# Side-chain substitutions in an antibody Fv against a DUF6455 protein

The target was the DUF6455 domain-containing protein from *Yoonia sediminilitoris*.

Target sequence: MKPMGEPRKHYWQVLKMANATGTPLQAAFEDGDLGSADFADLITKCQRCPQPEKCSVILDRVRKLPDTPDFCPNRETYARLRRQA

Starting Fv, numbered sequentially along each chain: VH: EVKLLESGGGLVQPGGSQKLSCAASGFKFRFFIESWVRQAPGKGLEWIGEIILDNLFINYTPSLKDKFIISRDNAKNTLYLQMSKVRSEDTALYYCARQVALDTIYWGQGTTLTVSS VL: DIVMTQAAFSNPVTLGTSASISCRSSKSLIEDDGYVSLYWYLQKPGQSPQLLIYQGSKRASGVPDRFSSSGSGTDFTLRISRVEAEDVGVYYCAQDLDSYRTFGGGTKLEIK

The two are predicted to dock like this:
């Protein structure tokens, strides 16, 4: 049985991935394009990430990614937020 | 620039209630992690709790959970710490903190709560 | 609960020399994904705390490279090279592995 990660840790993982992919997370939240429940959903999905070790390695090694990795459960949401920006 | 200002301290009677405030300027509270930390006279730092995303994620030190309620008013950009059944051991300097990045935390100057003996 | 243990005082140091401050946790702070849940804070006399080190060994914004942290899961050391007068204060280690954070008792840096 694999425990879910802590919300605080995954809050930062969500922000790191958004920054690495050029996803304007803070602006979207402040503008209303991403509500509080939607942001919490990003965190909750990240807590259930199938490859959290791989995600951490990638984000520690690179500052920029051309796109969100295929394993990331938030991939579609990040892409949508980039298009709406 | 980000500034945090705690208020609402002062003298309270044992068994009473008090509500501390932390007004912020600069970045809006809703996006960032906000927390309360206290320091009794001559003692070290004690983490009380944190709030993330409009009450969706609120965490407390387990032994303090029944004593404190953390909330915030996003329209006023103000974080609150509601205390109940205060005792002499609650006498402390109370700080609010806002973490805006992994490497950056802003702290207020603190507000002193004194519980009369 | 995770207990963070520090000595209350460091060995006194001469300005310009190195200081080391130890911290021990009751549980490993290294997670399966390599995340290190260790933080260091400085509280200078009469001031609010300030972040020095996050995620094990990463320096916070504006912290000079003479501050470093190393460790082995449960035993951590903050090293300050070329100690300056402004480094005087109480140094706290802290964990954020749990849903709540725990500070160590703090170590006061003393200068001869």
């Amino acid at each position: 049985m694999k425990p879910m990660g802590e919300p605080r840790k995954h809050y930062w993982q969500v922000l790191k991935m958004a920054n690495a992919t050029g996803t304007p997370l803070q602006a979207a939240f402040e503008d209303g394009d991403l509500g509080s429940a939607d942001f919490a959903d990003l965190i909750t999905k990240c807590q259930r990430c199938p490859q959290p070790e791989k995600c951490s390695v990638i984000l520690d090694r690179v500052r920029k990614l051309p796109d969100t990795p295929d394993f990331c459960p938030n991939r579609e949401t990040y892409a949508r937020l980039r298009r709406q920006a | 620039e980000v500034k945090l200002l705690e208020s609402g301290g002062g003298l309270v009677q044992p068994g009473g209630s008090q509500k501390l405030s932390c007004a912020a300027s600069g970045f809006k509270f809703r996006f960032f992690i906000e927390s309360w930390v206290r320091q009794a006279p001559g003692k070290g730092l004690e983490w009380i709790g944190e709030i993330i995303l409009d009450n969706l994620f609120i965490n407390y030190t387990p032994s303090l959970k029944d004593k404190f309620i953390i909330s915030r008013d996003n329209a006023k950009n103000t974080l609150y710490l509601q205390m109940s059944k205060v005792r002499s051991e609650d006498t402390a300097l109370y700080y609010c903190a806002r973490q805006v990045a992994l490497d950056t935390i802003y702290w207020g100057q603190g507000t002193t709560l004194t519980v009369s003996s | 609960d995770i207990v963070m243990t520090q000595a209350a005082f460091s060995n006194p140091v001469t300005l310009g020399t190195s200081a080391s401050i130890s911290c021990r946790s009751s549980k490993s702070l290294i997670e399966d994904d390599g995340y290190v849940s260790l933080y260091w804070y400085l509280q200078k006399p009469g001031q609010s705390p300030q972040l020095l080190i996050y995620q094990g060994s990463k320096r916070a914004s504006g912290v000079p490279d003479r501050f470093s942290s190393s460790g082995s899961g449960t035993d951590f050391t903050l090293r300050i090279s070329r100690v300056e007068a402004e480094d005087v204060g109480v140094y706290y280690c802290a964990q954020d592995l749990d849903s709540y954070r725990t500070f160590g008792g703090g170590t006061k840096l003393e200068i001869k």

All structures and binding effects described here came from computational prediction, not from laboratory tests.

## The heavy-chain loops

The variant carrying heavy-chain R30L was predicted to outperform the starting design. In CDR-H1, arginine had rested against target F29 and hydrogen-bonded to S36. Leucine instead packed against target Q26 and E30, with a backbone hydrogen bond to Q26, suggesting that a compact nonpolar side chain suited this helix surface. The variant became the parent.

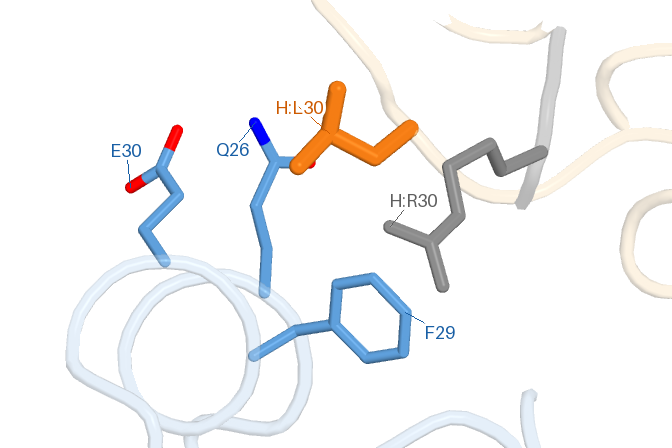
Heavy-chain R30L near target Q26, F29 and E30, with the old binder laid onto the new pose, the old side chain gray, the new one orange and target residues blue. In every panel, a dashed line is a polar contact in that particular model; a bond that most other predictions lack is treated as absent in the text.

With heavy-chain E50A/L102T, the modelled binder held the target more loosely. Alanine gave up the salt bridge from CDR-H2 to target R8, while threonine in CDR-H3 still touched target W12. The lost charge pair was the likelier cause, although it was not tested alone.

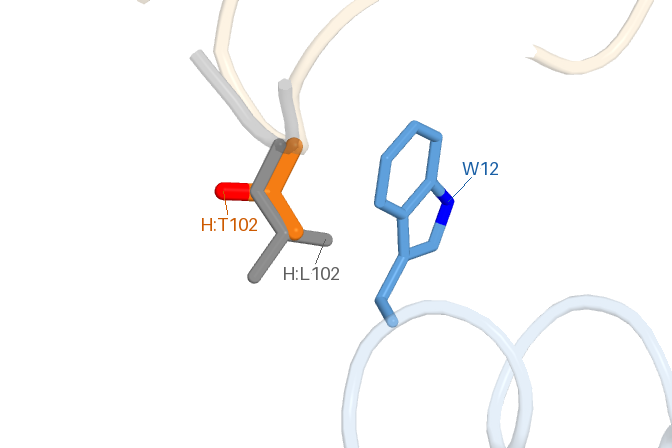
Heavy-chain L102T beside target W12.

Introducing heavy-chain D54R/F57L brought a predicted improvement in binding. In CDR-H2, aspartate had only grazed target S36, whereas arginine reached the ring of target F29. Leucine kept phenylalanine's contact with target P7 but lost I43. Their contributions could not be separated, and both entered the parent.

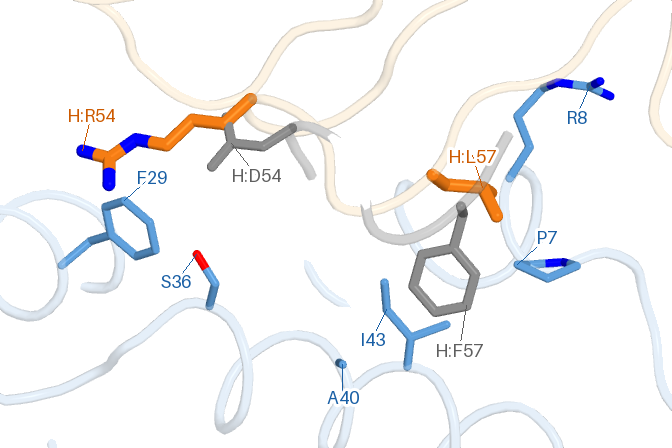
Heavy-chain D54R/F57L among target P7, F29, S36 and I43.

## CDR-L1 and the heavy-chain loops

A variant bearing heavy-chain A101S and light-chain Y35D roughly matched the parent in predicted binding. Serine, like alanine, scarcely reached target W12. Aspartate replaced tyrosine's packing on target K9 with a salt bridge, but lay near the like-charged target D60, and light-chain E31 lost its own bridge to K9. These effects may have cancelled, and the parent was kept.

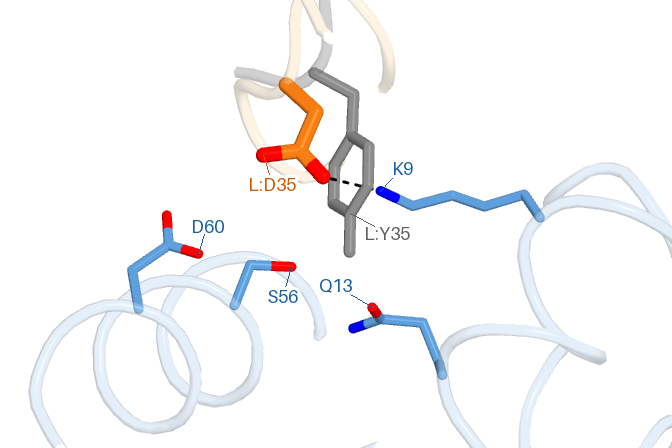
Light-chain Y35D near target K9 and D60.

After heavy-chain A101R, the binder was expected to bind much as before. Even the long arginine made little contact with target W12, so the extra length found no evident use.

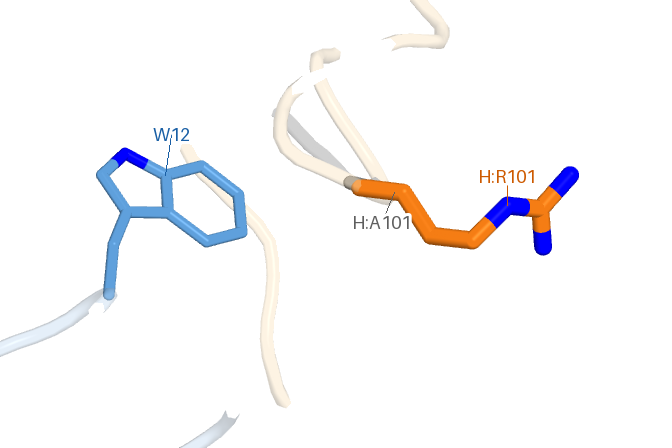
Heavy-chain A101R near target W12.

Combining heavy-chain L53H with light-chain D33E produced no clear change in predicted binding. Histidine kept leucine's contact with target F39 and exchanged F29 for Y11. Glutamate still touched target P52, but lacked aspartate's salt bridge to K9 and its packing on E53. Neither substitution was retained.

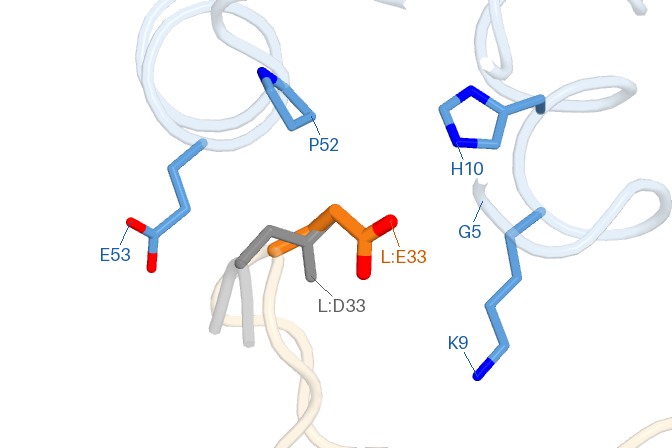
Light-chain D33E near target K9, P52 and E53.

The variant with heavy-chain N55L and light-chain E31D/D33E/D98S surpassed the parent in predicted binding. Heavy-chain N55 had lacked a stable contact, but leucine packed against target Y11, A40 and I43, a nonpolar patch suited to it. Light-chain positions 31 and 33 both surrendered salt bridges to target K9, and E33 now lay against target H10 and Q13, hydrogen-bonding to Q13 and, through backbone, S56. Light-chain S98 preserved a backbone hydrogen bond to target R8.

The new hydrophobic packing was a plausible source of the gain, especially as D33E had brought none in its earlier pairing, but no substitution was isolated. All four were carried forward, and this parent served for the comparisons below.

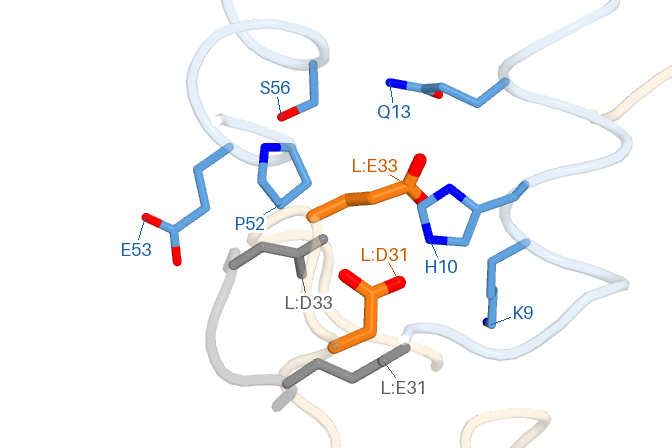
Light-chain E31D/D33E among target K9, H10, Q13 and S56.

## Around target Y11 and the N-terminus

With heavy-chain F32P/V100F, computed binding weakened. Heavy-chain F32 had made a backbone hydrogen bond to target Y11, which disappeared with proline, a residue lacking an amide hydrogen. Phenylalanine at position 100 remained as marginal to target W12 as valine. The disturbance around Y11 may have been responsible, although heavy-chain F31 gained a backbone bond there.

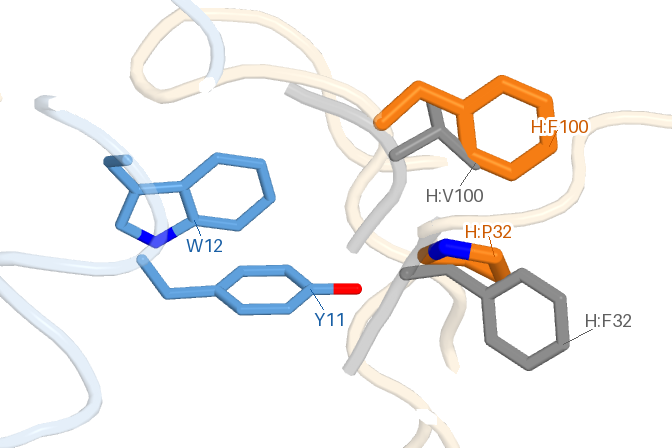
Heavy-chain F32P/V100F near target Y11 and W12.

Light-chain L97Y/S99W led to a large predicted loss of binding. In CDR-L3, leucine had only brushed target E6 and K9; tyrosine reached P3 and bonded to G5 backbone to backbone. Tryptophan kept serine's backbone bond to target R8 and added packing on M4. However, heavy-chain L57 lost target P7 and light-chain D32 lost its hydrogen bond to H10, so the bulky rings may have displaced the target's N-terminal segment.

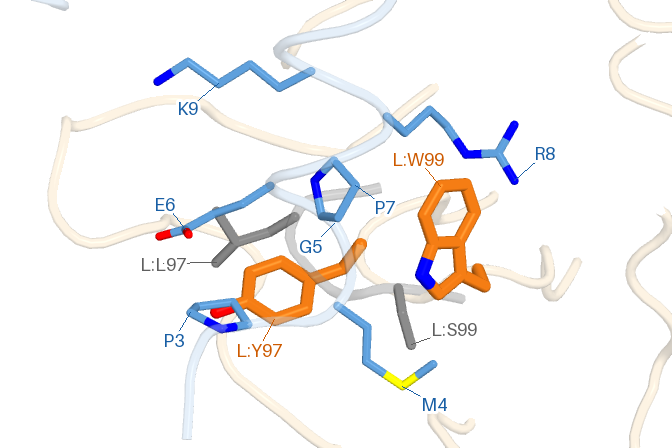
Light-chain L97Y/S99W beside target P3, M4, G5 and R8.

## The aromatic patch and the Q13 region

The heavy-chain R54L variant fell far short of the parent in predicted binding. Leucine packed against target F29 and F39 just as arginine had, so those contacts did not explain the loss. Nearby, heavy-chain F31 lost target F29 and heavy-chain L53 lost its backbone bond to Y11. Arginine's length or charge may have supported the local arrangement.

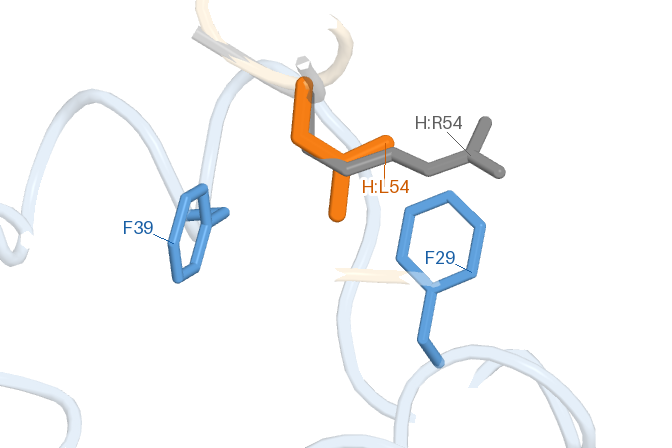
Heavy-chain R54L against target F29 and F39.

With heavy-chain L102R and light-chain Y35S, modelled binding stayed about level. Arginine kept leucine's packing on target W12 and added hydrogen bonds to Q13 and the K9 backbone, but approached the positive K16. Serine traded tyrosine's packing and hydrogen bonds at target S56 and D60 for a bond to K9. Gains and losses may have balanced, and the parent stood.

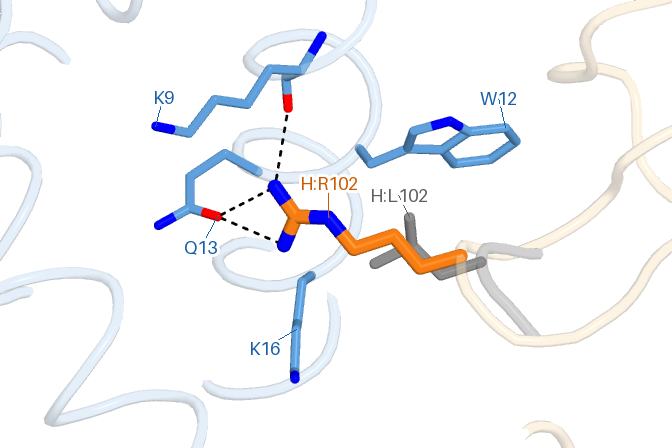
Heavy-chain L102R among target K9, W12, Q13 and K16.

Light-chain G34L made little predicted difference. Leucine packed against target E53, which glycine had hardly reached, while light-chain D96 lost its salt bridge to target R8. A nonpolar contact with an acidic residue probably offered little, and glycine was kept.

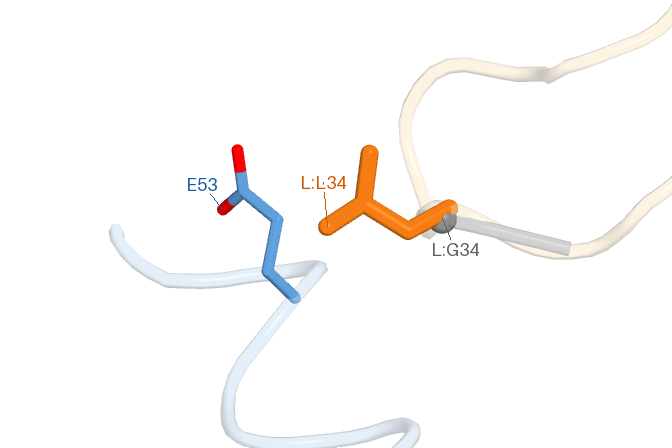
Light-chain G34L beside target E53.

## Around target R8 and D60

The variant combining heavy-chain I33F/E50Q/L55A with light-chain K58V was predicted to bind much more weakly than the parent. Phenylalanine kept isoleucine's contacts with target R8, Y11 and W12, but neutral glutamine lost the salt bridge to R8, and alanine withdrew from the Y11, A40 and I43 patch. In CDR-L2, valine lost lysine's salt bridge to target D60 while removing a positive charge near K16. Any of these changes could have contributed, though both variants that neutralized heavy-chain E50 fared worse.

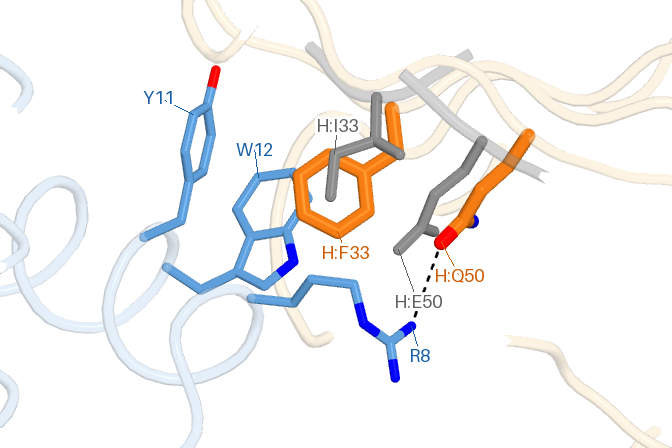
Heavy-chain I33F/E50Q near target R8, Y11 and W12.

After light-chain Y35R/S98R, computed binding remained about the same. In place of tyrosine's bonds to target S56 and D60, R35 hydrogen-bonded to Q13 and S56 and formed a salt bridge with D60. Its closeness to target K16 may have offset that attraction. Position 98 kept its backbone bond to target R8, as it had with aspartate and serine. The parent was unchanged.

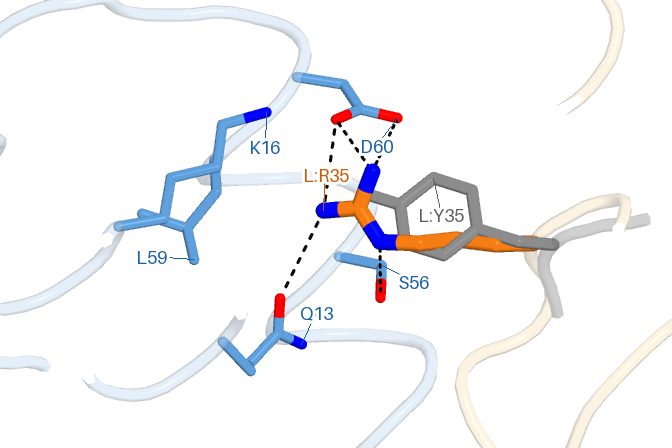
Light-chain Y35R among target Q13, K16, S56 and D60.

## Heavy-chain CDR-H1, CDR-H2 and their neighbors

Heavy-chain L30S/A101F caused a large drop in predicted binding. Serine hydrogen-bonded to target Q26 but lost leucine's packing on Q26 and E30, and heavy-chain K28 lost its backbone bond to Q26. Phenylalanine, like every residue tried at position 101, scarcely met target W12. Position 30 was therefore the likelier cause, though a cost from the bulky ring could not be excluded.

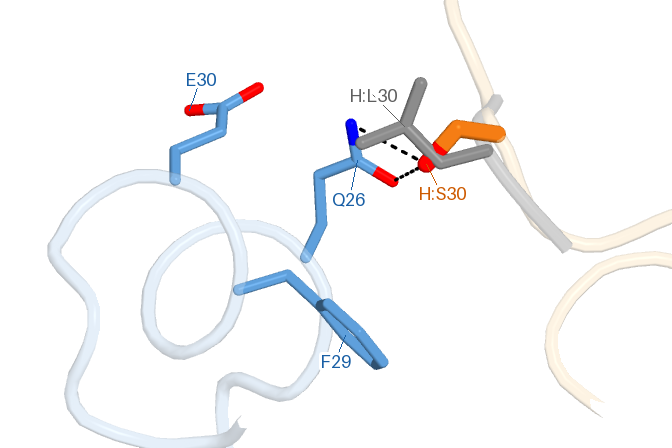
Heavy-chain L30S near target Q26, F29 and E30.

A variant with heavy-chain K28M/L57A/L102A and light-chain D96T was about equal to the parent in predicted binding and was not retained. M28 kept the backbone bond to target Q26, and A102 still touched W12. However, A57 lost target P7, and T96 gave up salt bridges to R8 and K9 and a backbone bond to R8. New contacts appeared at target S36 and G5, but did not clearly account for this tolerance.

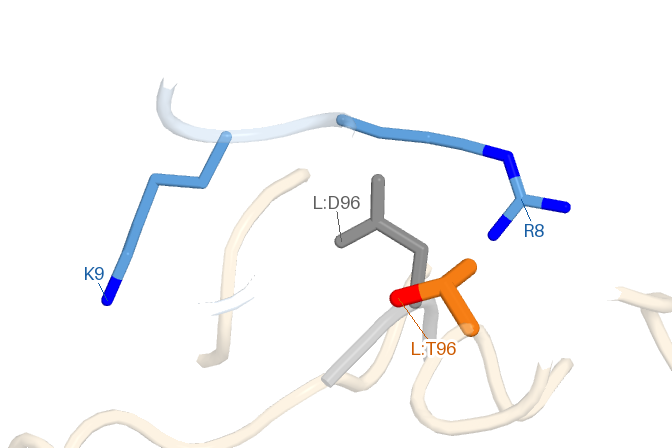
Light-chain D96T near target R8 and K9.

With heavy-chain R54I, the modelled binder held the target less tightly. Isoleucine retained packing on target F29 and F39 and added a backbone bond to S36, while heavy-chain I33 and I52 lost contact with target R8. As with leucine, covering the aromatic rings was apparently not enough to replace arginine.

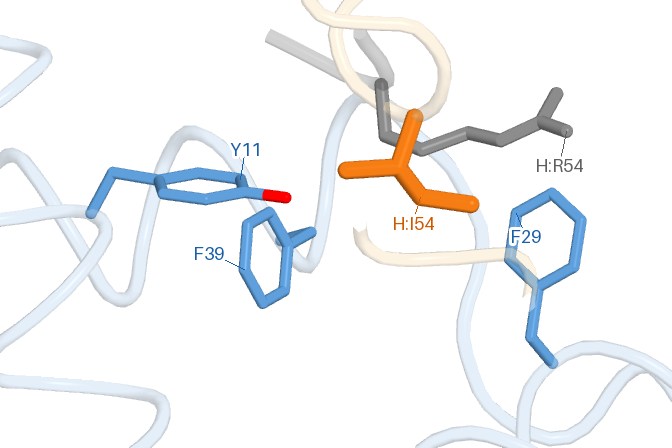
Heavy-chain R54I near target Y11, F29 and F39.

## The assembled interface

The best design carried heavy-chain R30L/D54R/N55L/F57L and light-chain E31D/D33E/D98S. It was predicted to bind far better than the starting Fv, with a confidently modelled interface.

Final sequence: VH: EVKLLESGGGLVQPGGSQKLSCAASGFKFLFFIESWVRQAPGKGLEWIGEIILRLLLINYTPSLKDKFIISRDNAKNTLYLQMSKVRSEDTALYYCARQVALDTIYWGQGTTLTVSS VL: DIVMTQAAFSNPVTLGTSASISCRSSKSLIDDEGYVSLYWYLQKPGQSPQLLIYQGSKRASGVPDRFSSSGSGTDFTLRISRVEAEDVGVYYCAQDLSSYRTFGGGTKLEIK

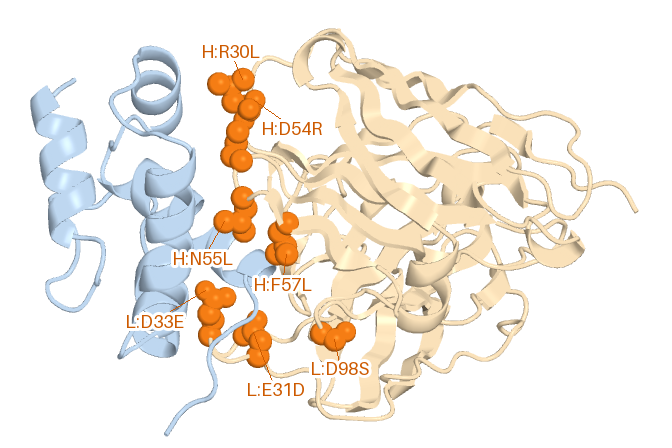
The final complex, with the target pale blue, the binder pale orange and side chains differing from the start as orange spheres.

The predictions favored nonpolar heavy-chain side chains against the target's helices: L30 on Q26 and E30, and L55 on Y11, A40 and I43. Heavy-chain F31, never varied, covered target L15, L25, Q26, F29 and F39. At heavy-chain position 54, arginine was preferred to leucine or isoleucine despite its aromatic partners, the clearest result from single substitutions.

Target R8 appeared to favor an acidic partner at heavy-chain position 50, while the light chain supplied backbone bonds to R8 and polar contacts with K9, H10, Q13, S56 and D60. Light-chain positions 35 and 98 accepted varied side chains, and enlarging heavy-chain residues 100 or 101 gained no packing on target W12.

Judging from combined substitutions, the predictions argued against neutralizing heavy-chain E50, shrinking heavy-chain L30 or L55, placing proline at heavy-chain position 32, and putting large aromatic rings at both light-chain positions 97 and 99.